The target is an RNA methyltransferase from an Omnitrophica bacterium.

Target sequence: MALVEKLSYTPFEDLLYDKADKKRSFIFLDSINDPHNLGAIIRIAACFGDFAVVIHRHGSCEVNDTVMHVASGGENFIPVSIVNNIPNALIKAKKSGYWIVGTVVEEGEDINEVNLPFPICLVLGSEGKGIRHGIKKHLELKVSLPMRGAGLSFNVAMACAIFCHEISRQMTKGLRK

Starting minibinder sequence: QDYYISPEELSEYMQEILERFEEKAPNEEEYEESLDEFREEYLKAFKKGDKDEIREFLRKALR

Computed backbone of the complex, before any changes:
Amino acid sequence: MALVEKLSYTPFEDLLYDKADKKRSFIFLDSINDPHNLGAIIRIAACFGDFAVVIHRHGSCEVNDTVMHVASGGENFIPVSIVNNIPNALIKAKKSGYWIVGTVVEEGEDINEVNLPFPICLVLGSEGKGIRHGIKKHLELKVSLPMRGAGLSFNVAMACAIFCHEISRQMTKGLRK
Amino acid sequence: QDYYISPEELSEYMQEILERFEEKAPNEEEYEESLDEFREEYLKAFKKGDKDEIREFLRKALR
């Protein structure tokens, strides 16, 4: 291993039941297959802090050399977990006091207006298909980014940064009036 | 400051409430139904953003 260190994934249940950090939120990635997007998301989460990233073993790219290059070492500052079944992981999180918040392009609560329940499992879907049906039924709150310009959508990593910013802001400042 | 509920405070309330539901429920199905009902009602109060209503809801759940 002269050129590259391999990432050691953290078991999701170890993170879920760890009470030492009272404010950790999870970012669940549904079908994020592009290493550049995964690396950017890890970097974003690491910059904000108080996040862990959860990927799907069969529905995501692995955290490989490309992902770690893009992440710029972010994988050393936050936990990354891999799960075999996202719905089962969300059920466990719910029973442990987490709230399941999904991102949707339309018809979600405006992220700038909604009070977020904490701690959160934030579910990001793919840019083309969004969050898959089997996962959608577990969502308790759906949030959207308000867009008043061209009829385009954000890259998933860019959207992640905006959602993480608001989550971090509410964690520090408390609920909106 | 008294008008805000910190995420740390919310997490502590949630853990206590979960422990109570686990203690009272006779089986897993009734535990899950009770938890779902609580979470639905909590989200309704939380979405309105009235900190006093949220605090009162949490106090009643812990009584």

Every structure and outcome here is a computed prediction, with nothing measured in a lab.

What happens when the binder takes Y4→R in its opening loop and D36→N in helix 2?

Prediction: The design is rated about level with the start, which is kept. Y4 rests against target G174 and L175, whereas R4 finds no lasting partner, and neither D36 nor N36 has one. The tyrosine's contacts appear dispensable.

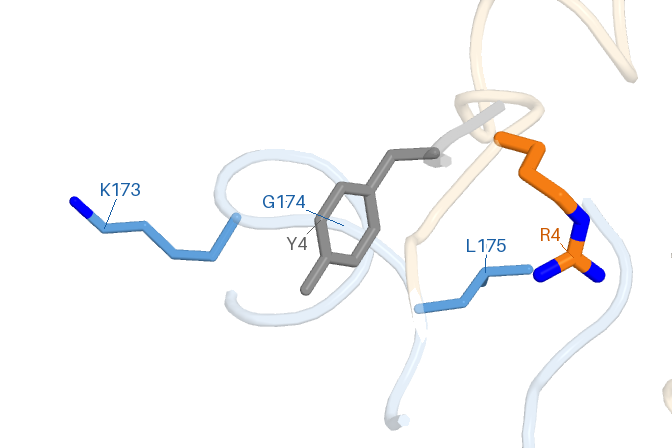
Y4→R near target K173, G174 and L175, with the old side chain gray, the new one orange and target residues blue. Each close-up shows one of several predicted models, with close polar atoms joined by dashes; the text counts only contacts that most of the models share.

How does Y4→Q fare on its own?

Prediction: Expected binding is essentially unchanged, so Y4 stays. Glutamine also gives up target G174 and L175, while binder E8 gains a salt bridge to target K23.

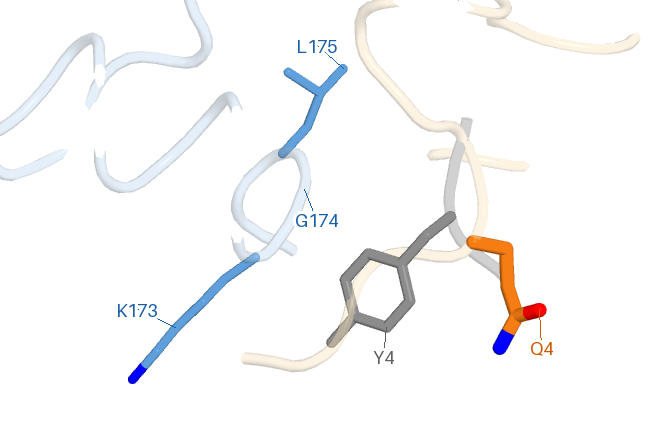
Y4→Q beside target K173, G174 and L175.

What does R39→Q do in the binder's helix 2?

Prediction: The calculation disfavors it, and it is dropped. R39 lies against target K94 and W99, hydrogen-bonds to the backbone of K94 and Y98, and forms a salt bridge with E140. Glutamine is shorter and uncharged, and with it the binder cannot be placed reliably.

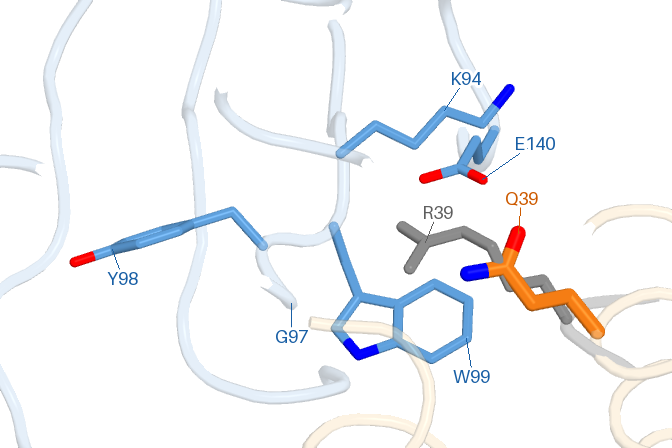
R39→Q overlaid on the earlier pose, with target K94, Y98, W99 and E140.

What about an aromatic side chain there, R39→Y?

Prediction: This design is expected to be a weaker binder than the start, so R39 stays. Its position on the target is uncertain. Tyrosine could in principle cover target W99, but it has no positive charge for E140.

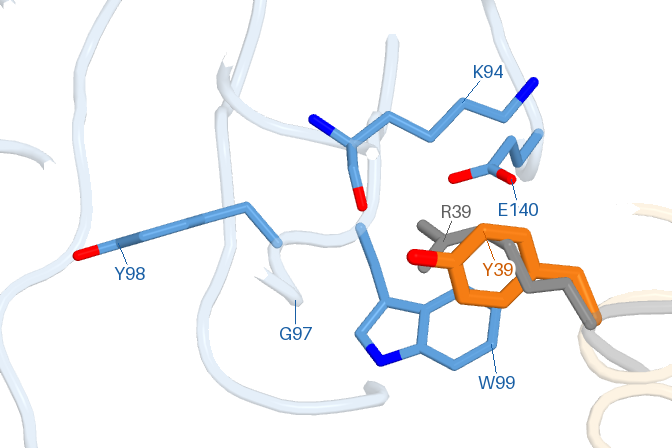
R39→Y overlaid on the earlier pose, with target K94, Y98, W99 and E140.

How does R39→D compare with the start?

Prediction: It is disfavored by the calculation and set aside. No dependable binding arrangement emerges. Aspartate probably cannot replace arginine's reach or hydrogen-bond donors, and it would bring negative charge toward target E140.

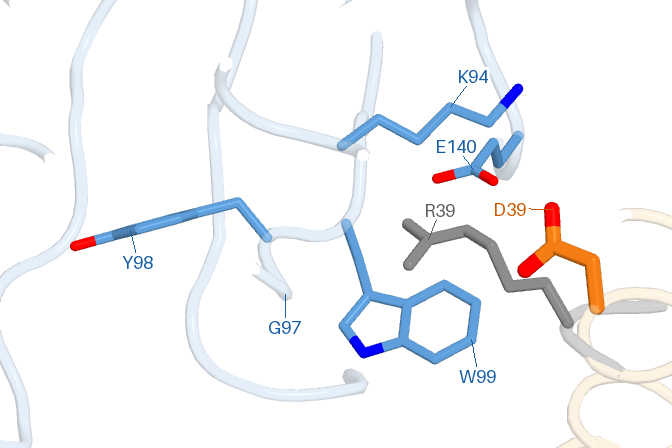
R39→D overlaid on the earlier pose, with target K94, Y98, W99 and E140.

What follows from E32→S in helix 2 with G49→S in the loop after it?

Prediction: The calculation has no real preference, and the start remains the best design so far. S32 only grazes target K95, losing E32's salt bridge, while binder E8 pairs with target K23. Like glycine, S49 brushes target N115, adding faint contact with R176 and K177.

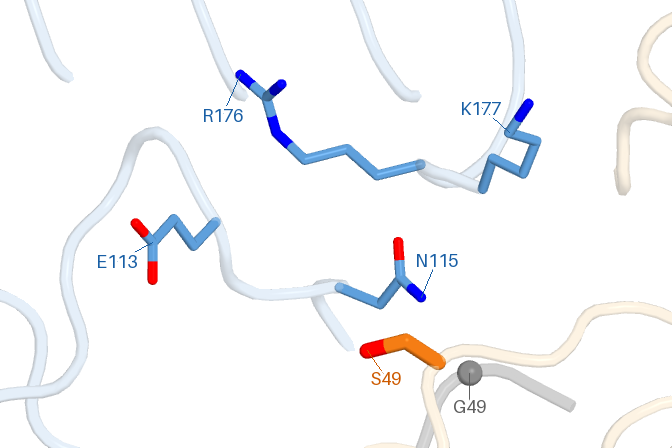
G49→S near target E113, N115, R176 and K177.

What is the effect of R39→F?

Prediction: A weaker binder is expected, and the replacement is discarded. Again the binder has no trustworthy placement. All four replacements at this position are disfavored, suggesting that the site calls for arginine's combination of length, positive charge and hydrogen bonding.

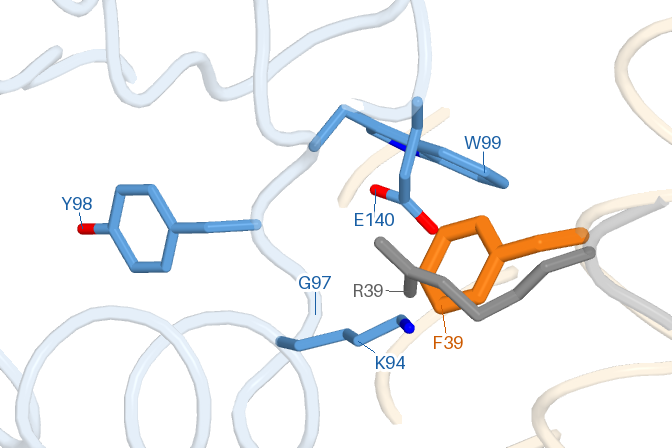
R39→F overlaid on the earlier pose, with target K94, Y98, W99 and E140.

How does the binder respond to Y42→F in helix 2 and K51→V in helix 3?

Prediction: The pair is favored by the calculation and gives the best design so far. F42 still meets target W99, and V51 still meets target L175. Binder L10 and L18 gain target P117 and K95 respectively, while binder M14 loses target G97. Shedding a hydroxyl and a charge may suit these nonpolar partners, though neither replacement is tested alone.

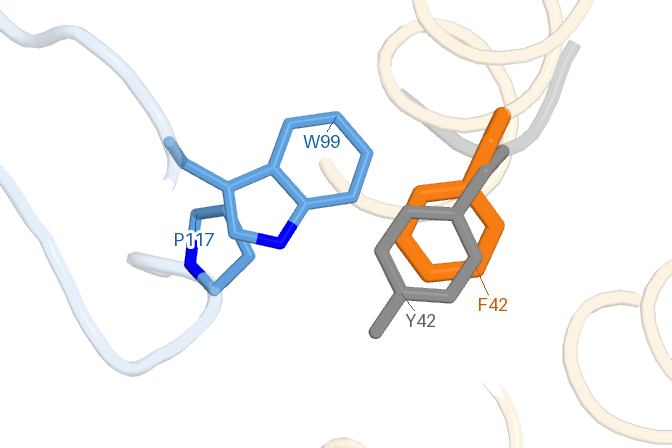
Y42→F beside target W99 and P117.

What comes of adding Y4→W and, in helix 2, L43→N?

Prediction: The design is expected to be a much weaker binder, and neither replacement is kept. Beforehand, Y4 touches target L175, and L43 nestles among target W99, P117 and E140. Afterward, no reliable complex is found. Polar asparagine plausibly suits that largely nonpolar patch poorly, but W4 may contribute too.

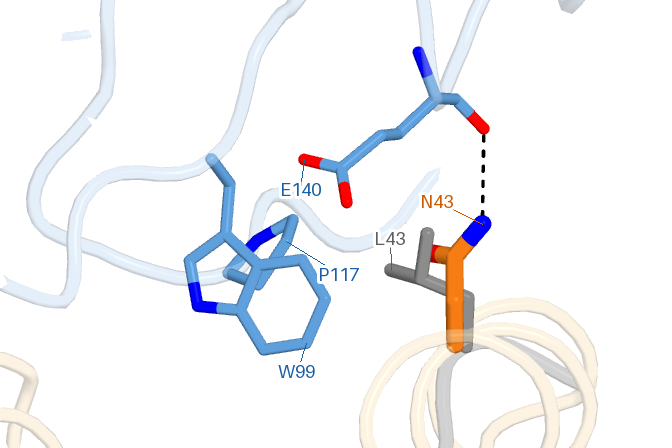
L43→N with target W99, P117 and E140.

What if Y3→L in the opening loop accompanies L43→Y and F46→I in helix 2?

Prediction: The calculation disfavors the trio, which is dropped. L3 loses the tyrosine's contact with target R176. Y43 keeps target W99 and P117, trades E140 for L141 and hydrogen-bonds to E109. I46 holds target N115 and P117, adding a backbone hydrogen bond to N115, but lacks the ring's contacts with L116 and L175. Binder P7, L10 and M14 also lose packing, so the new shapes may unsettle helix 1.

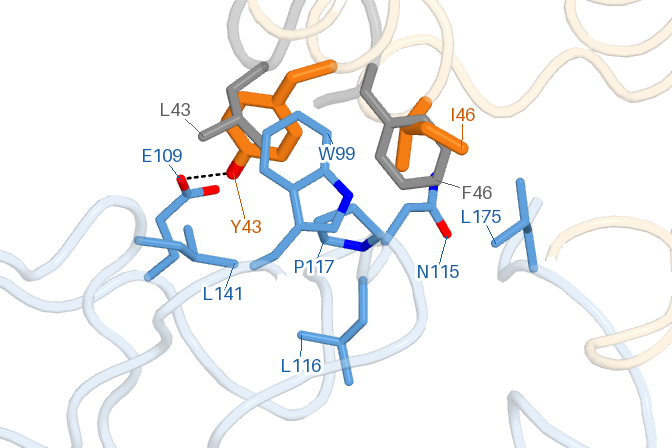
L43→Y and F46→I among target W99, E109, N115, L116, P117 and L141.

What does I54→L do in helix 3?

Prediction: Expected binding hardly moves, and I54 is retained. Its glancing contact with target L175 disappears. Elsewhere, binder R39 gains a hydrogen bond to the backbone of target K94, and binder L18 leaves target K95.

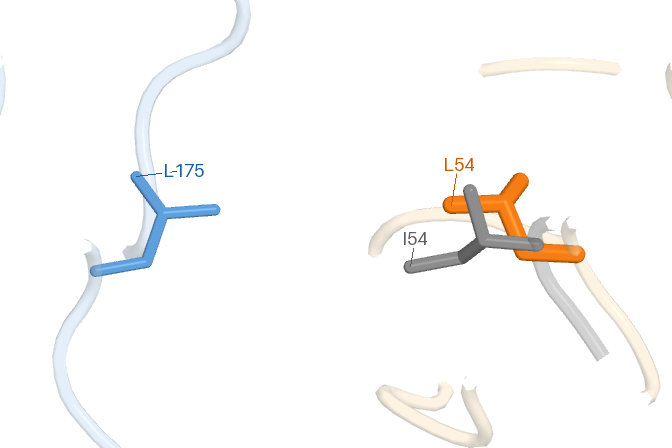
I54→L near target L175.

How does F46→H fare?

Prediction: It is expected to make a weaker binder, so F46 stays. Histidine keeps target N115, L116 and P117 and hydrogen-bonds to the backbone of the first two, but loses L175. Binder R39 also gains a hydrogen bond to target K94's backbone. The new bonds may not repay the cost of taking a polar ring out of water.

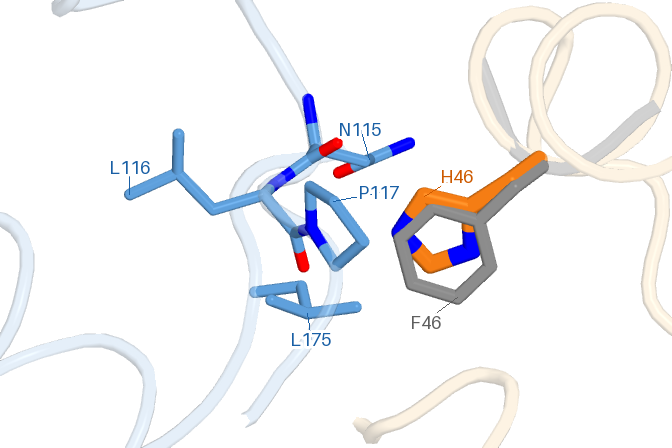
F46→H beside target N115, L116, P117 and L175.

What results from I5→M in the opening loop, Q15→R in helix 1 and E40→K in helix 2?

Prediction: The calculation favors this design, and all three carry forward. Where I5 skims target G174 and L175, M5 forms a backbone-to-backbone hydrogen bond with L175. R15 loses faint contacts with target K22 and S96, and position 40 has no stable partner either way. A better-seated loop could explain the gain, but so could the shift toward positive charge.

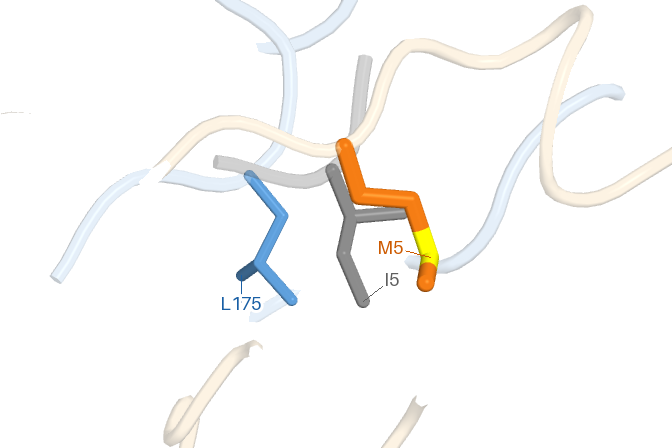
I5→M beside target L175.

What happens with Y3→Q in the same loop?

Prediction: A stronger binder is expected, and it becomes the best design so far. Q3 still lies against target K177 but lacks Y3's backbone hydrogen bond to it, and binder P7 loses target F118. These contacts do not explain the gain.

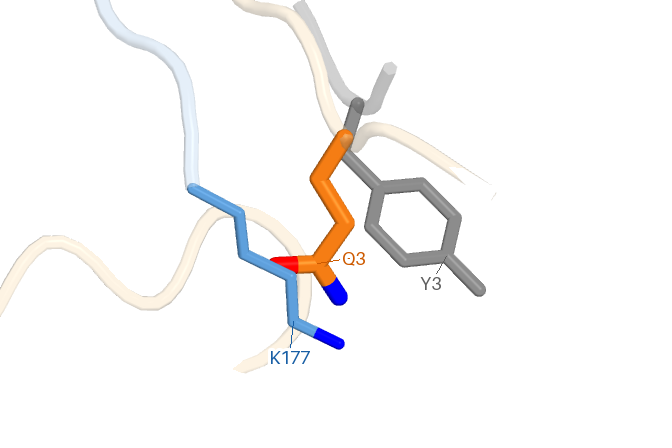
Y3→Q beside target K177.

What does P7→N do in helix 1?

Prediction: The two designs come out about even, so P7 remains. Proline touches target G174, whereas asparagine meets F118 and hydrogen-bonds to the backbone of M171. Binder Q3 also gains a backbone hydrogen bond with target K177, yet the extra bonds bring no computed advantage.

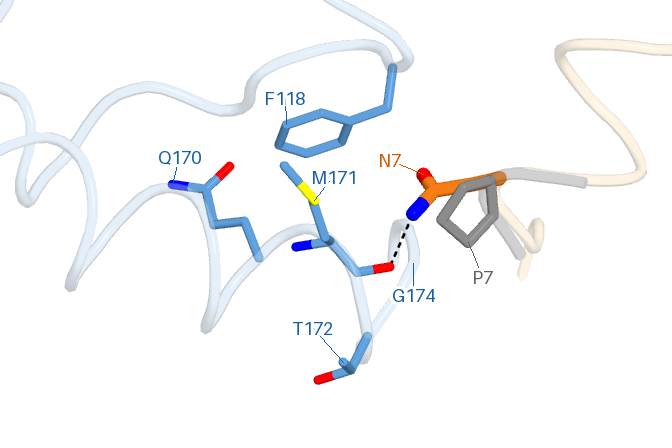
P7→N near target F118, M171 and G174.

How does L10→M in helix 1 combine with F46→H?

Prediction: The calculation strongly disfavors the pair, and both are dropped. M10 keeps target P117 and adds F118. H46 retains the phenylalanine's partners and hydrogen-bonds to the backbone of target N115 and L116. Binder P7 loses target G174, and binder D36 loses both a salt bridge to target K94 and a like-charge approach to E140. Since H46 keeps target L175 this time, its polarity is a likelier common cause than loss of that contact. The share due to M10 is unresolved.

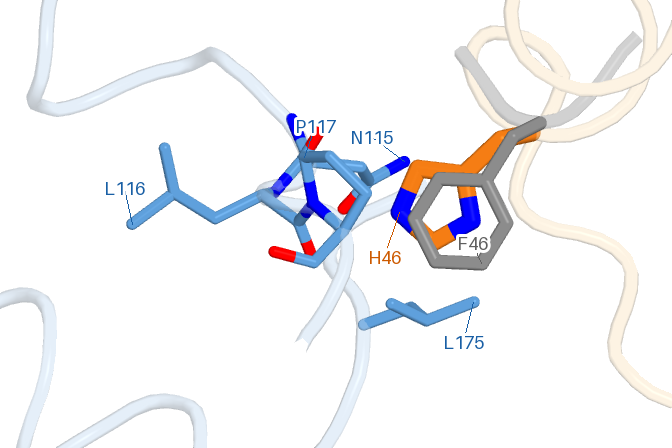
F46→H with target N115, L116, P117 and L175.

What is the effect of I54→S in helix 3?

Prediction: This design is favored by the calculation and becomes the best design so far. Serine gives up a light touch on target L175. Binder Y4, P7 and L10 gain packing on target K173, F118 and W99 respectively, while P7 leaves target G174 and binder K47 loses a backbone hydrogen bond to target N115. The benefit seems indirect: a small side chain may let the binder settle in a way that isoleucine and leucine do not.

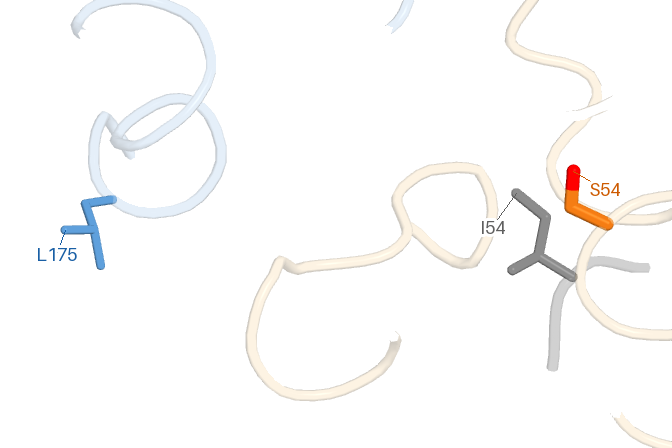
I54→S near target L175.

What happens when P7→N is paired with G49→L, between helices 2 and 3?

Prediction: A much weaker binder is expected, and neither replacement is adopted. N7 keeps target F118, while L49 brushes target L175 and K177 as well as N115. Binder L10 and Y31 lose target W99 and K95 respectively, and binder D36 moves away from target E140. P7→N alone and a design containing S49 are both neutral in earlier backgrounds, so leucine's bulk in this loop is the likelier cause, though it is not isolated.

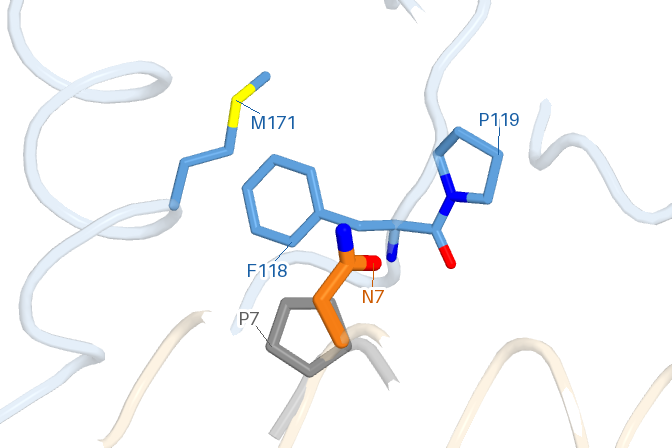
P7→N near target F118, P119 and M171.

The best design overall carries Y3→Q, I5→M, Q15→R, E40→K, Y42→F, K51→V and I54→S. It is expected to be a much stronger binder than the start, and its interface is modelled with confidence.

Final sequence: QDQYMSPEELSEYMREILERFEEKAPNEEEYEESLDEFRKEFLKAFKKGDVDESREFLRKALR

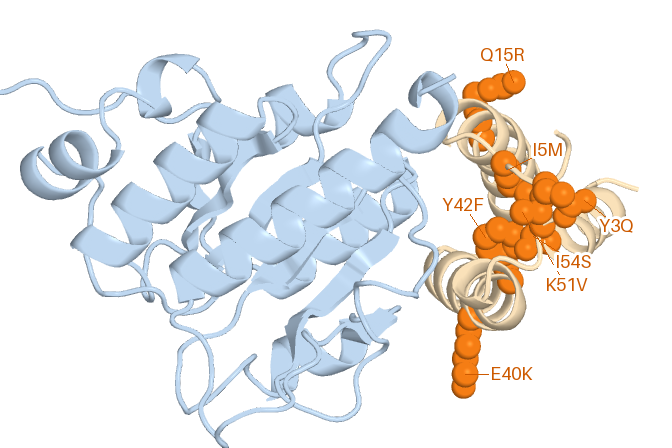
The whole final complex, with the target pale blue, the binder pale orange and side chains that differ from the start as orange spheres.

Against this target, the predictions favor a nonpolar face over W99 and the N115 to F118 loop, supplied by binder P7, L10, M14, F42, L43 and F46. They prefer phenylalanine to histidine at 46, and designs that keep leucine at 43, although that position only changes alongside others. The clearest preference is for arginine at 39, which reaches target W99, E140 and the Y98 backbone together. Around this core, binder E28 and E32 pair with target K95, D36 with target K94, and K47 with target E109, though the E32 bridge appears dispensable. Toward the edges, the predictions favor glutamine at binder position 3 and serine at 54, and they tolerate polar replacements at 4. They argue against replacing R39, putting polar side chains at 43 or 46 and, more tentatively, adding bulk at 49.